# A nanobody against an HNH domain protein

The target is an HNH domain-containing protein from Faecalibaculum rodentium, or possibly one domain of it.

Target sequence: MKYGYCFLCGKWSLLERHHIFGGAYRKKSEKYGLVVDLCGIECHREGPNAAHRNKETMDKLHQYGQKKYMCEHNANIDEFRQEFGKNYL

Starting nanobody: EVQLVESGGGLVQAGESLRLSCAASGSIEFFKSLGWYRQPPGKQREGVAAIYPIGNTNYAESVKGRFAISKANAKNTVYLQMNSLRPEDTAVYYCKVLKDGVEYWGQGTQVTVSS

Backbone model:
Amino acid sequence: MKYGYCFLCGKWSLLERHHIFGGAYRKKSEKYGLVVDLCGIECHREGPNAAHRNKETMDKLHQYGQKKYMCEHNANIDEFRQEFGKNYL
Amino acid sequence: EVQLVESGGGLVQAGESLRLSCAASGSIEFFKSLGWYRQPPGKQREGVAAIYPIGNTNYAESVKGRFAISKANAKNTVYLQMNSLRPEDTAVYYCKVLKDGVEYWGQGTQVTVSS
């Protein structure tokens, strides 16, 4: 755990790591740096817009992660789909 | 290194609107935050509005409902739409971005609101 600015709300707080693509893709998220730091209660686990409780927030995080991967690797949508199994855009 | 250039400031009458622009020298799509701060005459710099990577926003209480922050990633530009301006909104307005843990600031643009 480390202090920093929350990815969703910008508050300086104690942060938790959130892997943008979870489950089978958690290790790839780690490998490619597709991890964001969130304040633990409000934005990661329990608040109304928290990543684990809000579909719109999670969908937007997936879109952000896909765009980030594609930009950093000069990848198109098909190449992203090969790596992560789905197109979120 | 990120360079920021603000524009759109000026002298307006109370009740009028202005739109500030902040042009970045590079892509803004993946910055952790983009925001506007202001320094009123004789006061400390204060936060006005911020926009975060997935589009969520925060506003100072004194500007909620009157100001709107937005961004255009294709133009590498952040905007502040300021409506229903008041004399107390008079300040130098600064653009700020947070990239890789580093804060970058513009030089500021003067907004003066006369009654």

The site combines a loop, F7 to C9, with adjoining strands and a helical surface running from K60 to E72. At the start, the binder's CDR1 meets the helix through E29 and F30. In CDR2, P53 and I54 touch both loop and helix, while Y52, N56 and N58 hydrogen-bond to the loop's backbone.

All structures and binding effects described here are computed predictions, not measurements. Residues are numbered sequentially along each chain, without an antibody numbering scheme. Edits are always in the binder, and each design is compared with its parent, the best design so far.

## The CDR3 loop

What does G101L do to the starting design? It is predicted to strengthen binding. The glycine has no lasting contact with the target, whereas the leucine brushes the target's Y5. A little added nonpolar surface may help, as may a less flexible backbone. The edit is carried forward.

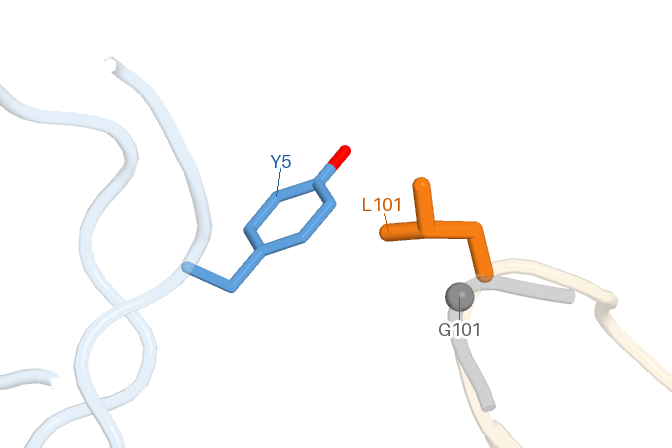
G101L is shown near Y5, with the old side chain in gray, the new one in orange and target residues in blue. The close-ups each come from a single predicted structure, whose polar contacts are dashed; the text follows the consensus of the predictions, so the two can differ.

How does the neighbouring edit D100N fare? It is predicted to be deleterious, so the aspartate stays. Neither side chain holds a contact with the target in these models. The edit removes a negative charge with little change of shape, but the contacts do not explain the loss.

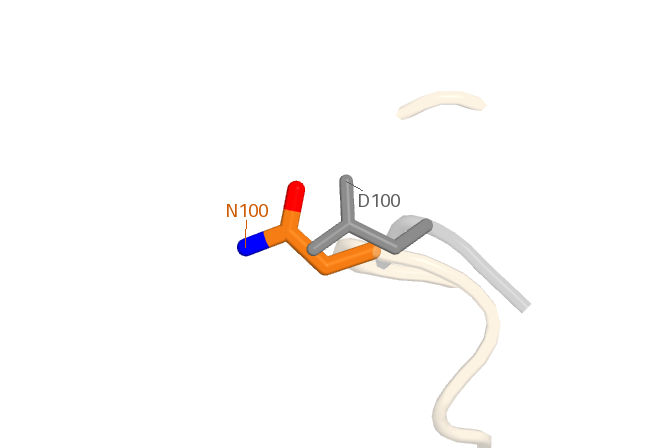
D100N is shown with no target residue close enough to draw.

## Side chains across the three loops

What follows from I54V in CDR2? The edit is predicted to weaken binding greatly and is dropped. Isoleucine lies against the target's F7, L8, K60, L61 and Y64, while the valine design cannot be placed reliably. Valine is one carbon smaller and may be too short to fill this largely nonpolar patch.

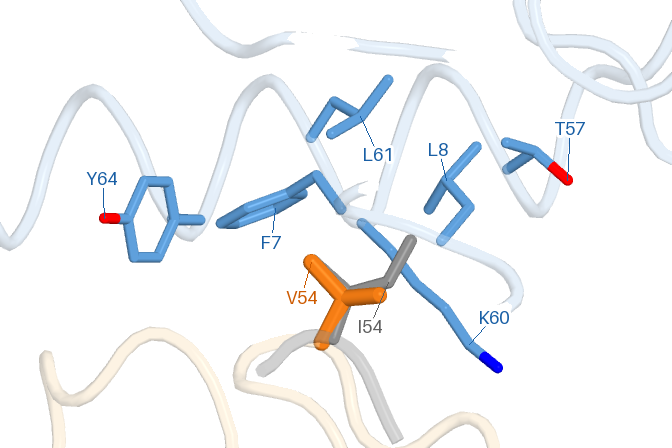
I54V is shown among the target's F7, L8, K60, L61 and Y64.

What is the effect of E29A in CDR1? It is predicted to be very harmful. The glutamate, which forms a salt bridge with the target's K67 in the starting design, only grazes K67 and Y64 in this parent. With alanine, the binding position becomes uncertain. An acid may suit this lysine-rich helix even without close contact, and E29 is retained.

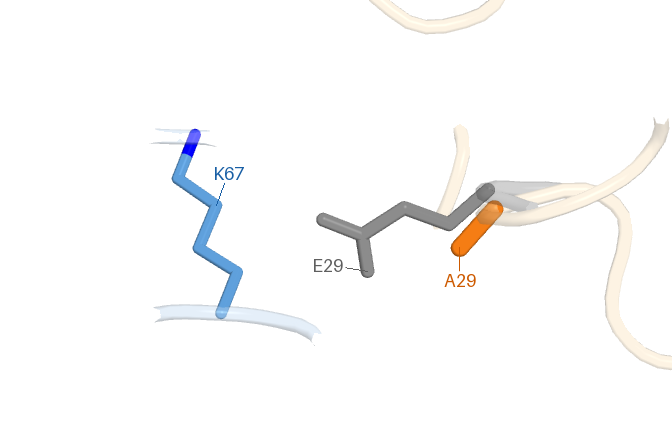
E29A is shown beside the target's K67.

How does L98Y in CDR3 compare with the parent? It is predicted to diminish binding and is not kept. The leucine just reaches the target's Y5, and the tyrosine design has no dependable placement. The larger ring may crowd this edge of the interface, though no contact confirms that.

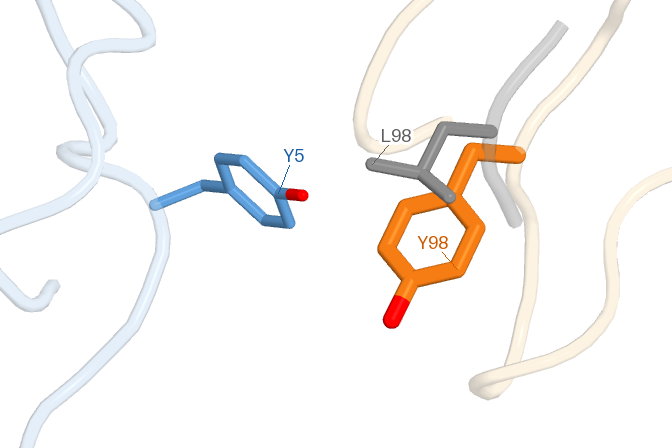
L98Y is shown beside the target's Y5.

What happens with Y52W in CDR2? The complex is predicted to be strongly destabilized, so tyrosine remains. It rests on the target's L8, C9 and G10 and hydrogen-bonds to the backbone of C9. Tryptophan leaves the docking uncertain, perhaps because its wider ring, which has no hydroxyl, cannot sit the same way against the loop.

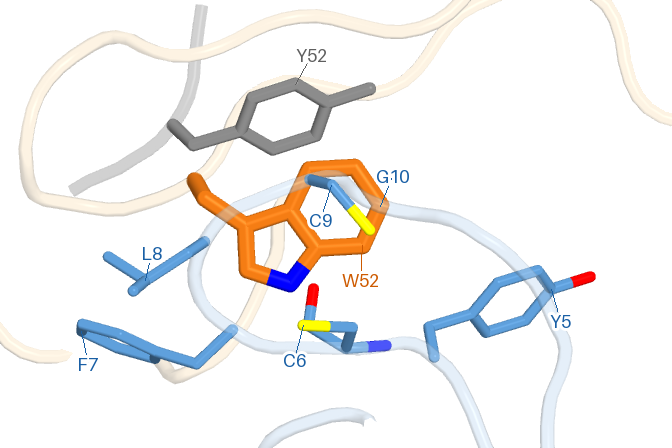
Y52W is shown against the target's Y5 to G10.

What does I54L do? It is predicted to boost binding and joins G101L in the parent. Leucine touches the same target residues as isoleucine: F7, L8, K60, L61 and Y64. It has the bulk that valine lacks but branches farther from the backbone than isoleucine, so a better fit of shape is a reasonable inference.

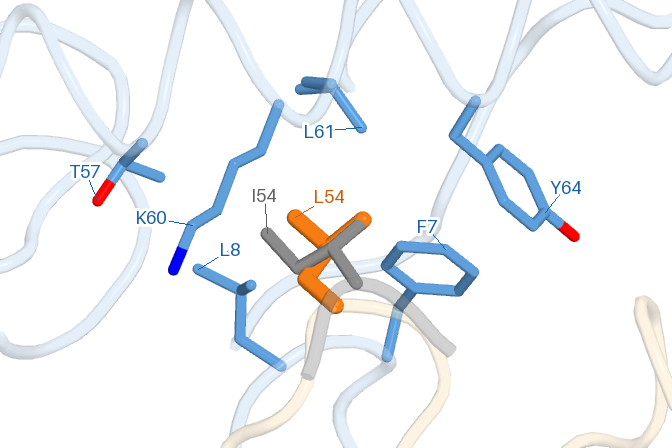
I54L is shown among the target's F7, L8, K60, L61 and Y64.

## Position 52 and the nearby CDR1

How do F31Y, Y52M and D100N fare together? The set is predicted to be highly deleterious and is discarded. In this parent, Y52 lies on the target's C9 and G10, whereas methionine meets F7 and G10. Positions 31 and 100 stay out of regular contact, and the backbone of the binder's F30 gains a hydrogen bond to the target's Y64. D100N is unfavourable alone in an earlier parent, but this design cannot apportion the loss.

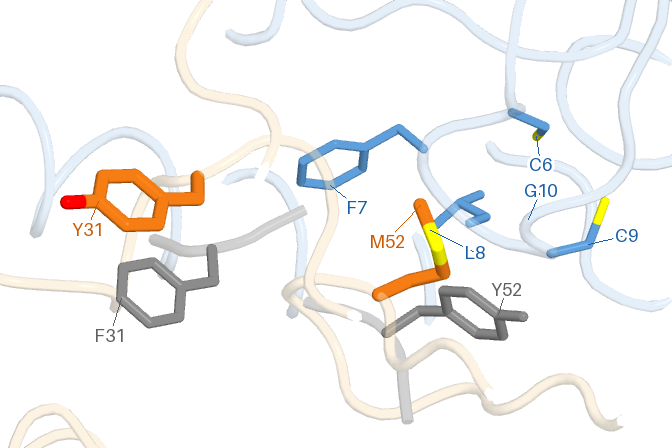
Y52M and F31Y are shown with the target's C6 to G10.

What about Y52L alone? It is predicted to weaken binding severely and is set aside. Leucine keeps the tyrosine's contacts with the target's C9 and G10, but the binder's P53 loses the target's Y64. Touching the same residues may not replace the fit of a flat ring.

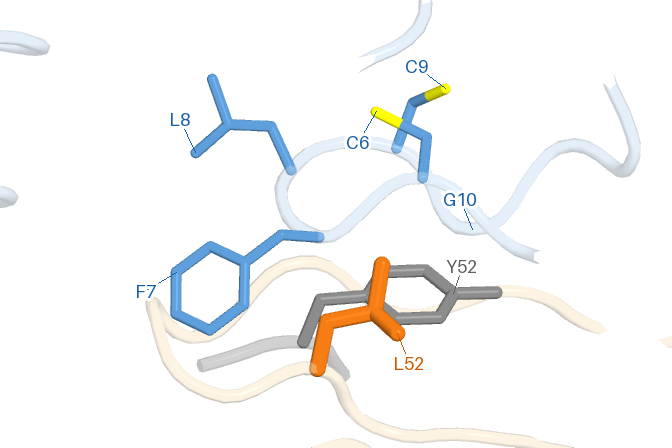
Y52L is shown against the target's C6 to G10.

What does Y52M do on its own? It is predicted to be very harmful, and the parent stands. The side chain again trades the target's C9 for F7 while keeping G10. The binder's F30 gains its backbone hydrogen bond to Y64, and its N56 settles against the target's L8. These additions apparently do not make up for the tyrosine.

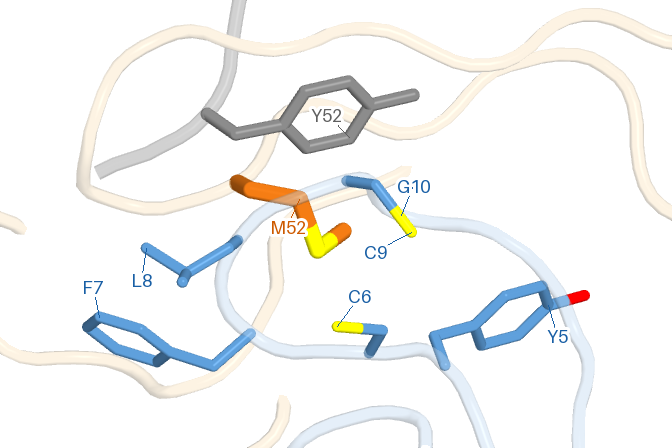
Y52M is shown against the target's Y5 to G10.

How does Y52R perform? It is predicted to destabilize the complex greatly and is rejected. The tyrosine's contacts with the target's C9 and G10 give way to a model too uncertain to interpret. A long, charged side chain is plausibly a poor match for this uncharged loop.

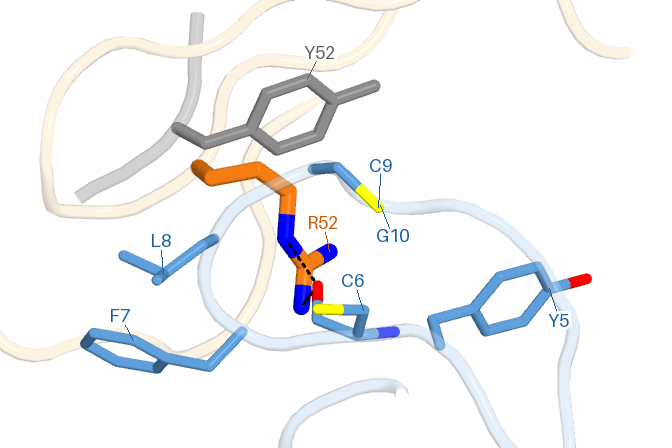
Y52R is shown against the target's Y5 to G10.

What comes of Y52N? Binding is predicted to diminish sharply, so the edit is dropped. Asparagine gives up the target's C9 and G10 and hydrogen-bonds to the backbone of F7. The binder's F30 gains its bond to Y64 and its K32 bonds to the backbone of the target's V35, while L54 loses the target's L8. New hydrogen bonds seem unable to offset the lost packing.

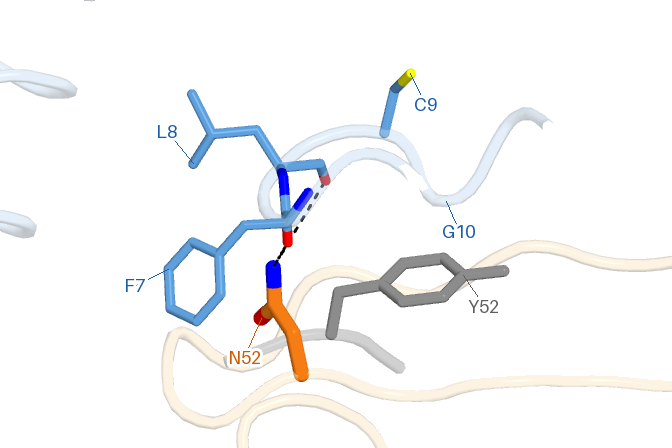
Y52N is shown against the target's F7, L8, C9 and G10.

How do F31Y, K32Q and Y52M fare together? The combination is predicted to be beneficial, and all three edits are carried forward. The binder shifts on the target. Where K32 has no stable contact, glutamine lies against the target's F7 and hydrogen-bonds to the backbone of V35. M52 covers Y5, F7 and G10 in place of the tyrosine's C9 and G10, while position 31 still makes no regular contact.

Elsewhere, the binder's F30 gains its backbone bond to Y64, A50 meets the target's Y5 and N56 meets C9. L54 lets go of L8, L61 and Y64. Since Y52M alone is strongly unfavourable, methionine appears to depend on the altered CDR1 and the shifted position. Neither CDR1 edit is tested alone, so the credit belongs to the set.

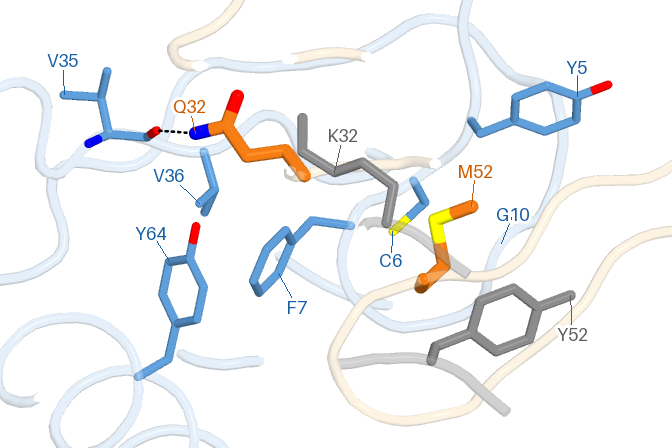
Y52M and K32Q are shown with target residues including Y5, F7, G10, V35 and Y64.

## The helical surface and the rim

What is the effect of F30P, P53V and L54Y together? They are predicted to weaken binding drastically and are not kept. In the parent, F30 lies along the target's Y64, K67, K68 and C71, P53 touches F7 and Y64, and L54 touches F7. The edited design finds no reliable placement. Losing the aromatic ring, moving a proline and enlarging position 54 could each contribute.

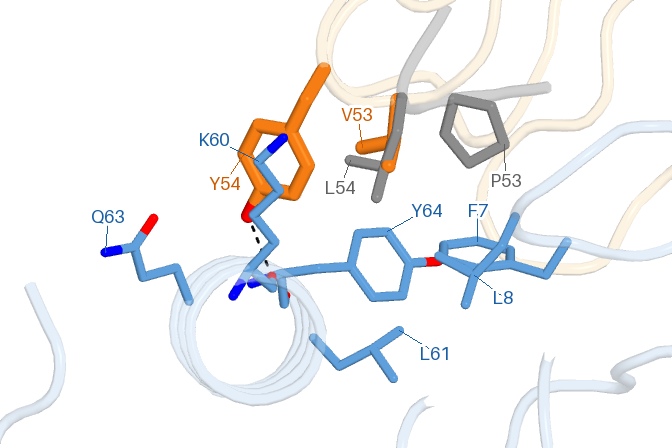
L54Y and P53V are shown with target residues including F7, L8, K60, L61 and Y64.

How does D100E in CDR3 compare? It is predicted to be harmful, so aspartate stays. In this parent, D100 forms a salt bridge with the target's K68 while sitting near the like-charged E72. Glutamate does the same, and the binder's L101 gains a contact with the target's D37. The contacts give no clear reason for the loss, though a longer, more flexible acid may be costlier to hold in place.

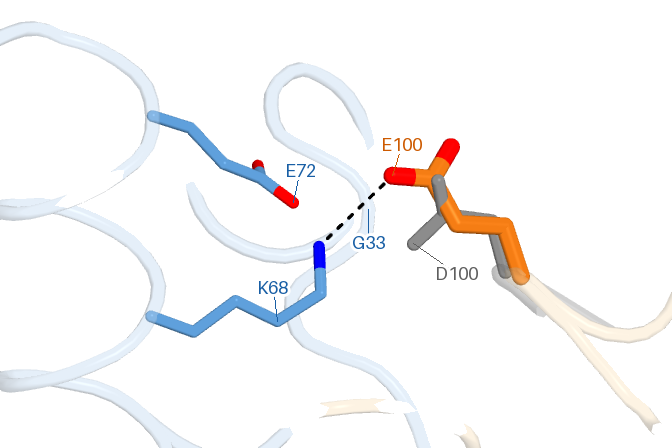
D100E is shown near the target's G33, K68 and E72.

What happens with A50L, D100R and L101F together? The complex is predicted to be much less stable, and the set is discarded. Position 50 moves from the target's Y5 to G10, arginine pairs with E72 in place of the aspartate's bridge to K68, and position 101 exchanges its packing against V35 for a glancing touch on D37. The binder's L54 regains L8, but F30 loses its backbone bond and Q32 loses F7 and V35. The added bulk may disturb the parent's fit, though no single edit can be blamed.

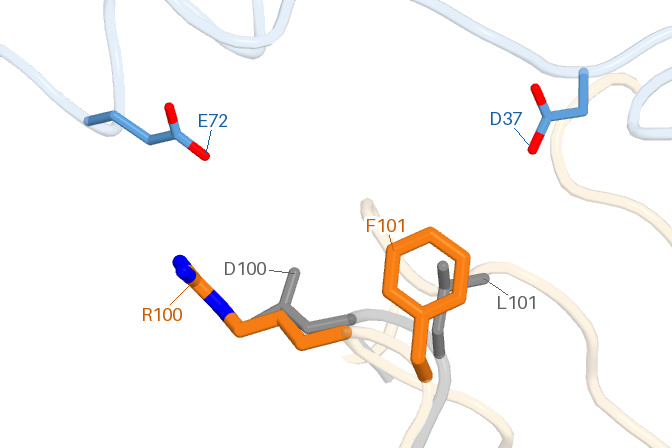
L101F and D100R are shown near the target's D37 and E72, with the old binder laid onto the new pose.

What does T57L in CDR2 do? It is predicted to be strongly deleterious and is dropped. The binder's threonine skims the target's C9, while leucine makes no lasting contact. The binder shifts, so that L54 recovers L8, L61 and Y64, but F30 loses its bond to Y64 and Q32 loses F7 and V35. The effect is probably indirect, perhaps through the shape of CDR2.

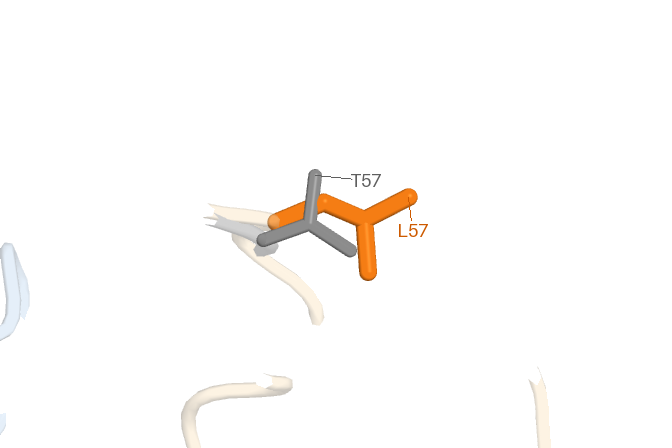
T57L is shown with the old binder laid onto the new pose and no target residue close enough to draw.

## What this target wants from a binder

The best design carries F31Y, K32Q, Y52M, I54L and G101L. It is predicted to bind far better than the starting nanobody, and its interface is modelled with confidence.

Final sequence: EVQLVESGGGLVQAGESLRLSCAASGSIEFYQSLGWYRQPPGKQREGVAAIMPLGNTNYAESVKGRFAISKANAKNTVYLQMNSLRPEDTAVYYCKVLKDLVEYWGQGTQVTVSS

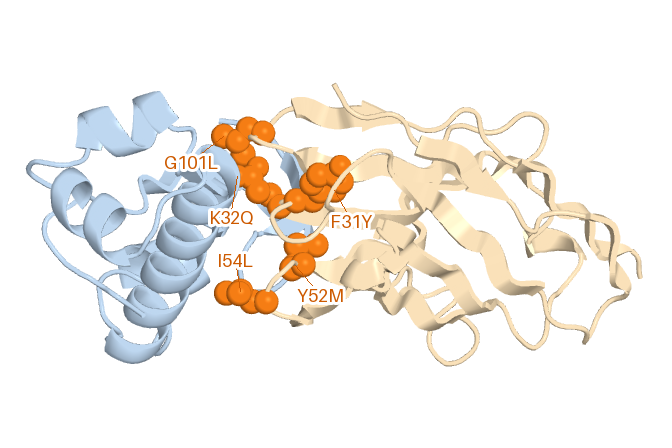
The whole final complex is shown with the target in pale blue, the binder in pale orange and the side chains that differ from the start as orange spheres.

The predictions favour nonpolar cover for the target's Y5 and F7, supplied by the binder's A50, M52, P53 and L54, with L101 against the target's V35. Amide side chains suit the exposed target backbone: Q32 bonds to V35, N56 to L8 and N58 to G10. On the helix, the favoured design lays the aromatic F30 along Y64, K67, K68 and C71 and pairs a short acid, D100, with K68.

Position 52 depends on its surroundings. Tyrosine is preferred to every single replacement tried, and methionine is favoured only alongside Y31 and Q32. At position 54, the predictions prefer leucine to isoleucine and strongly disfavour valine.

They also argue against alanine at 29, leucine at 57, tyrosine at 98, and asparagine or glutamate at 100, even where the original residue has little contact with the target. Extra hydrogen bonds alone are a poor guide here, since several designs gain them and are still predicted to bind much more weakly.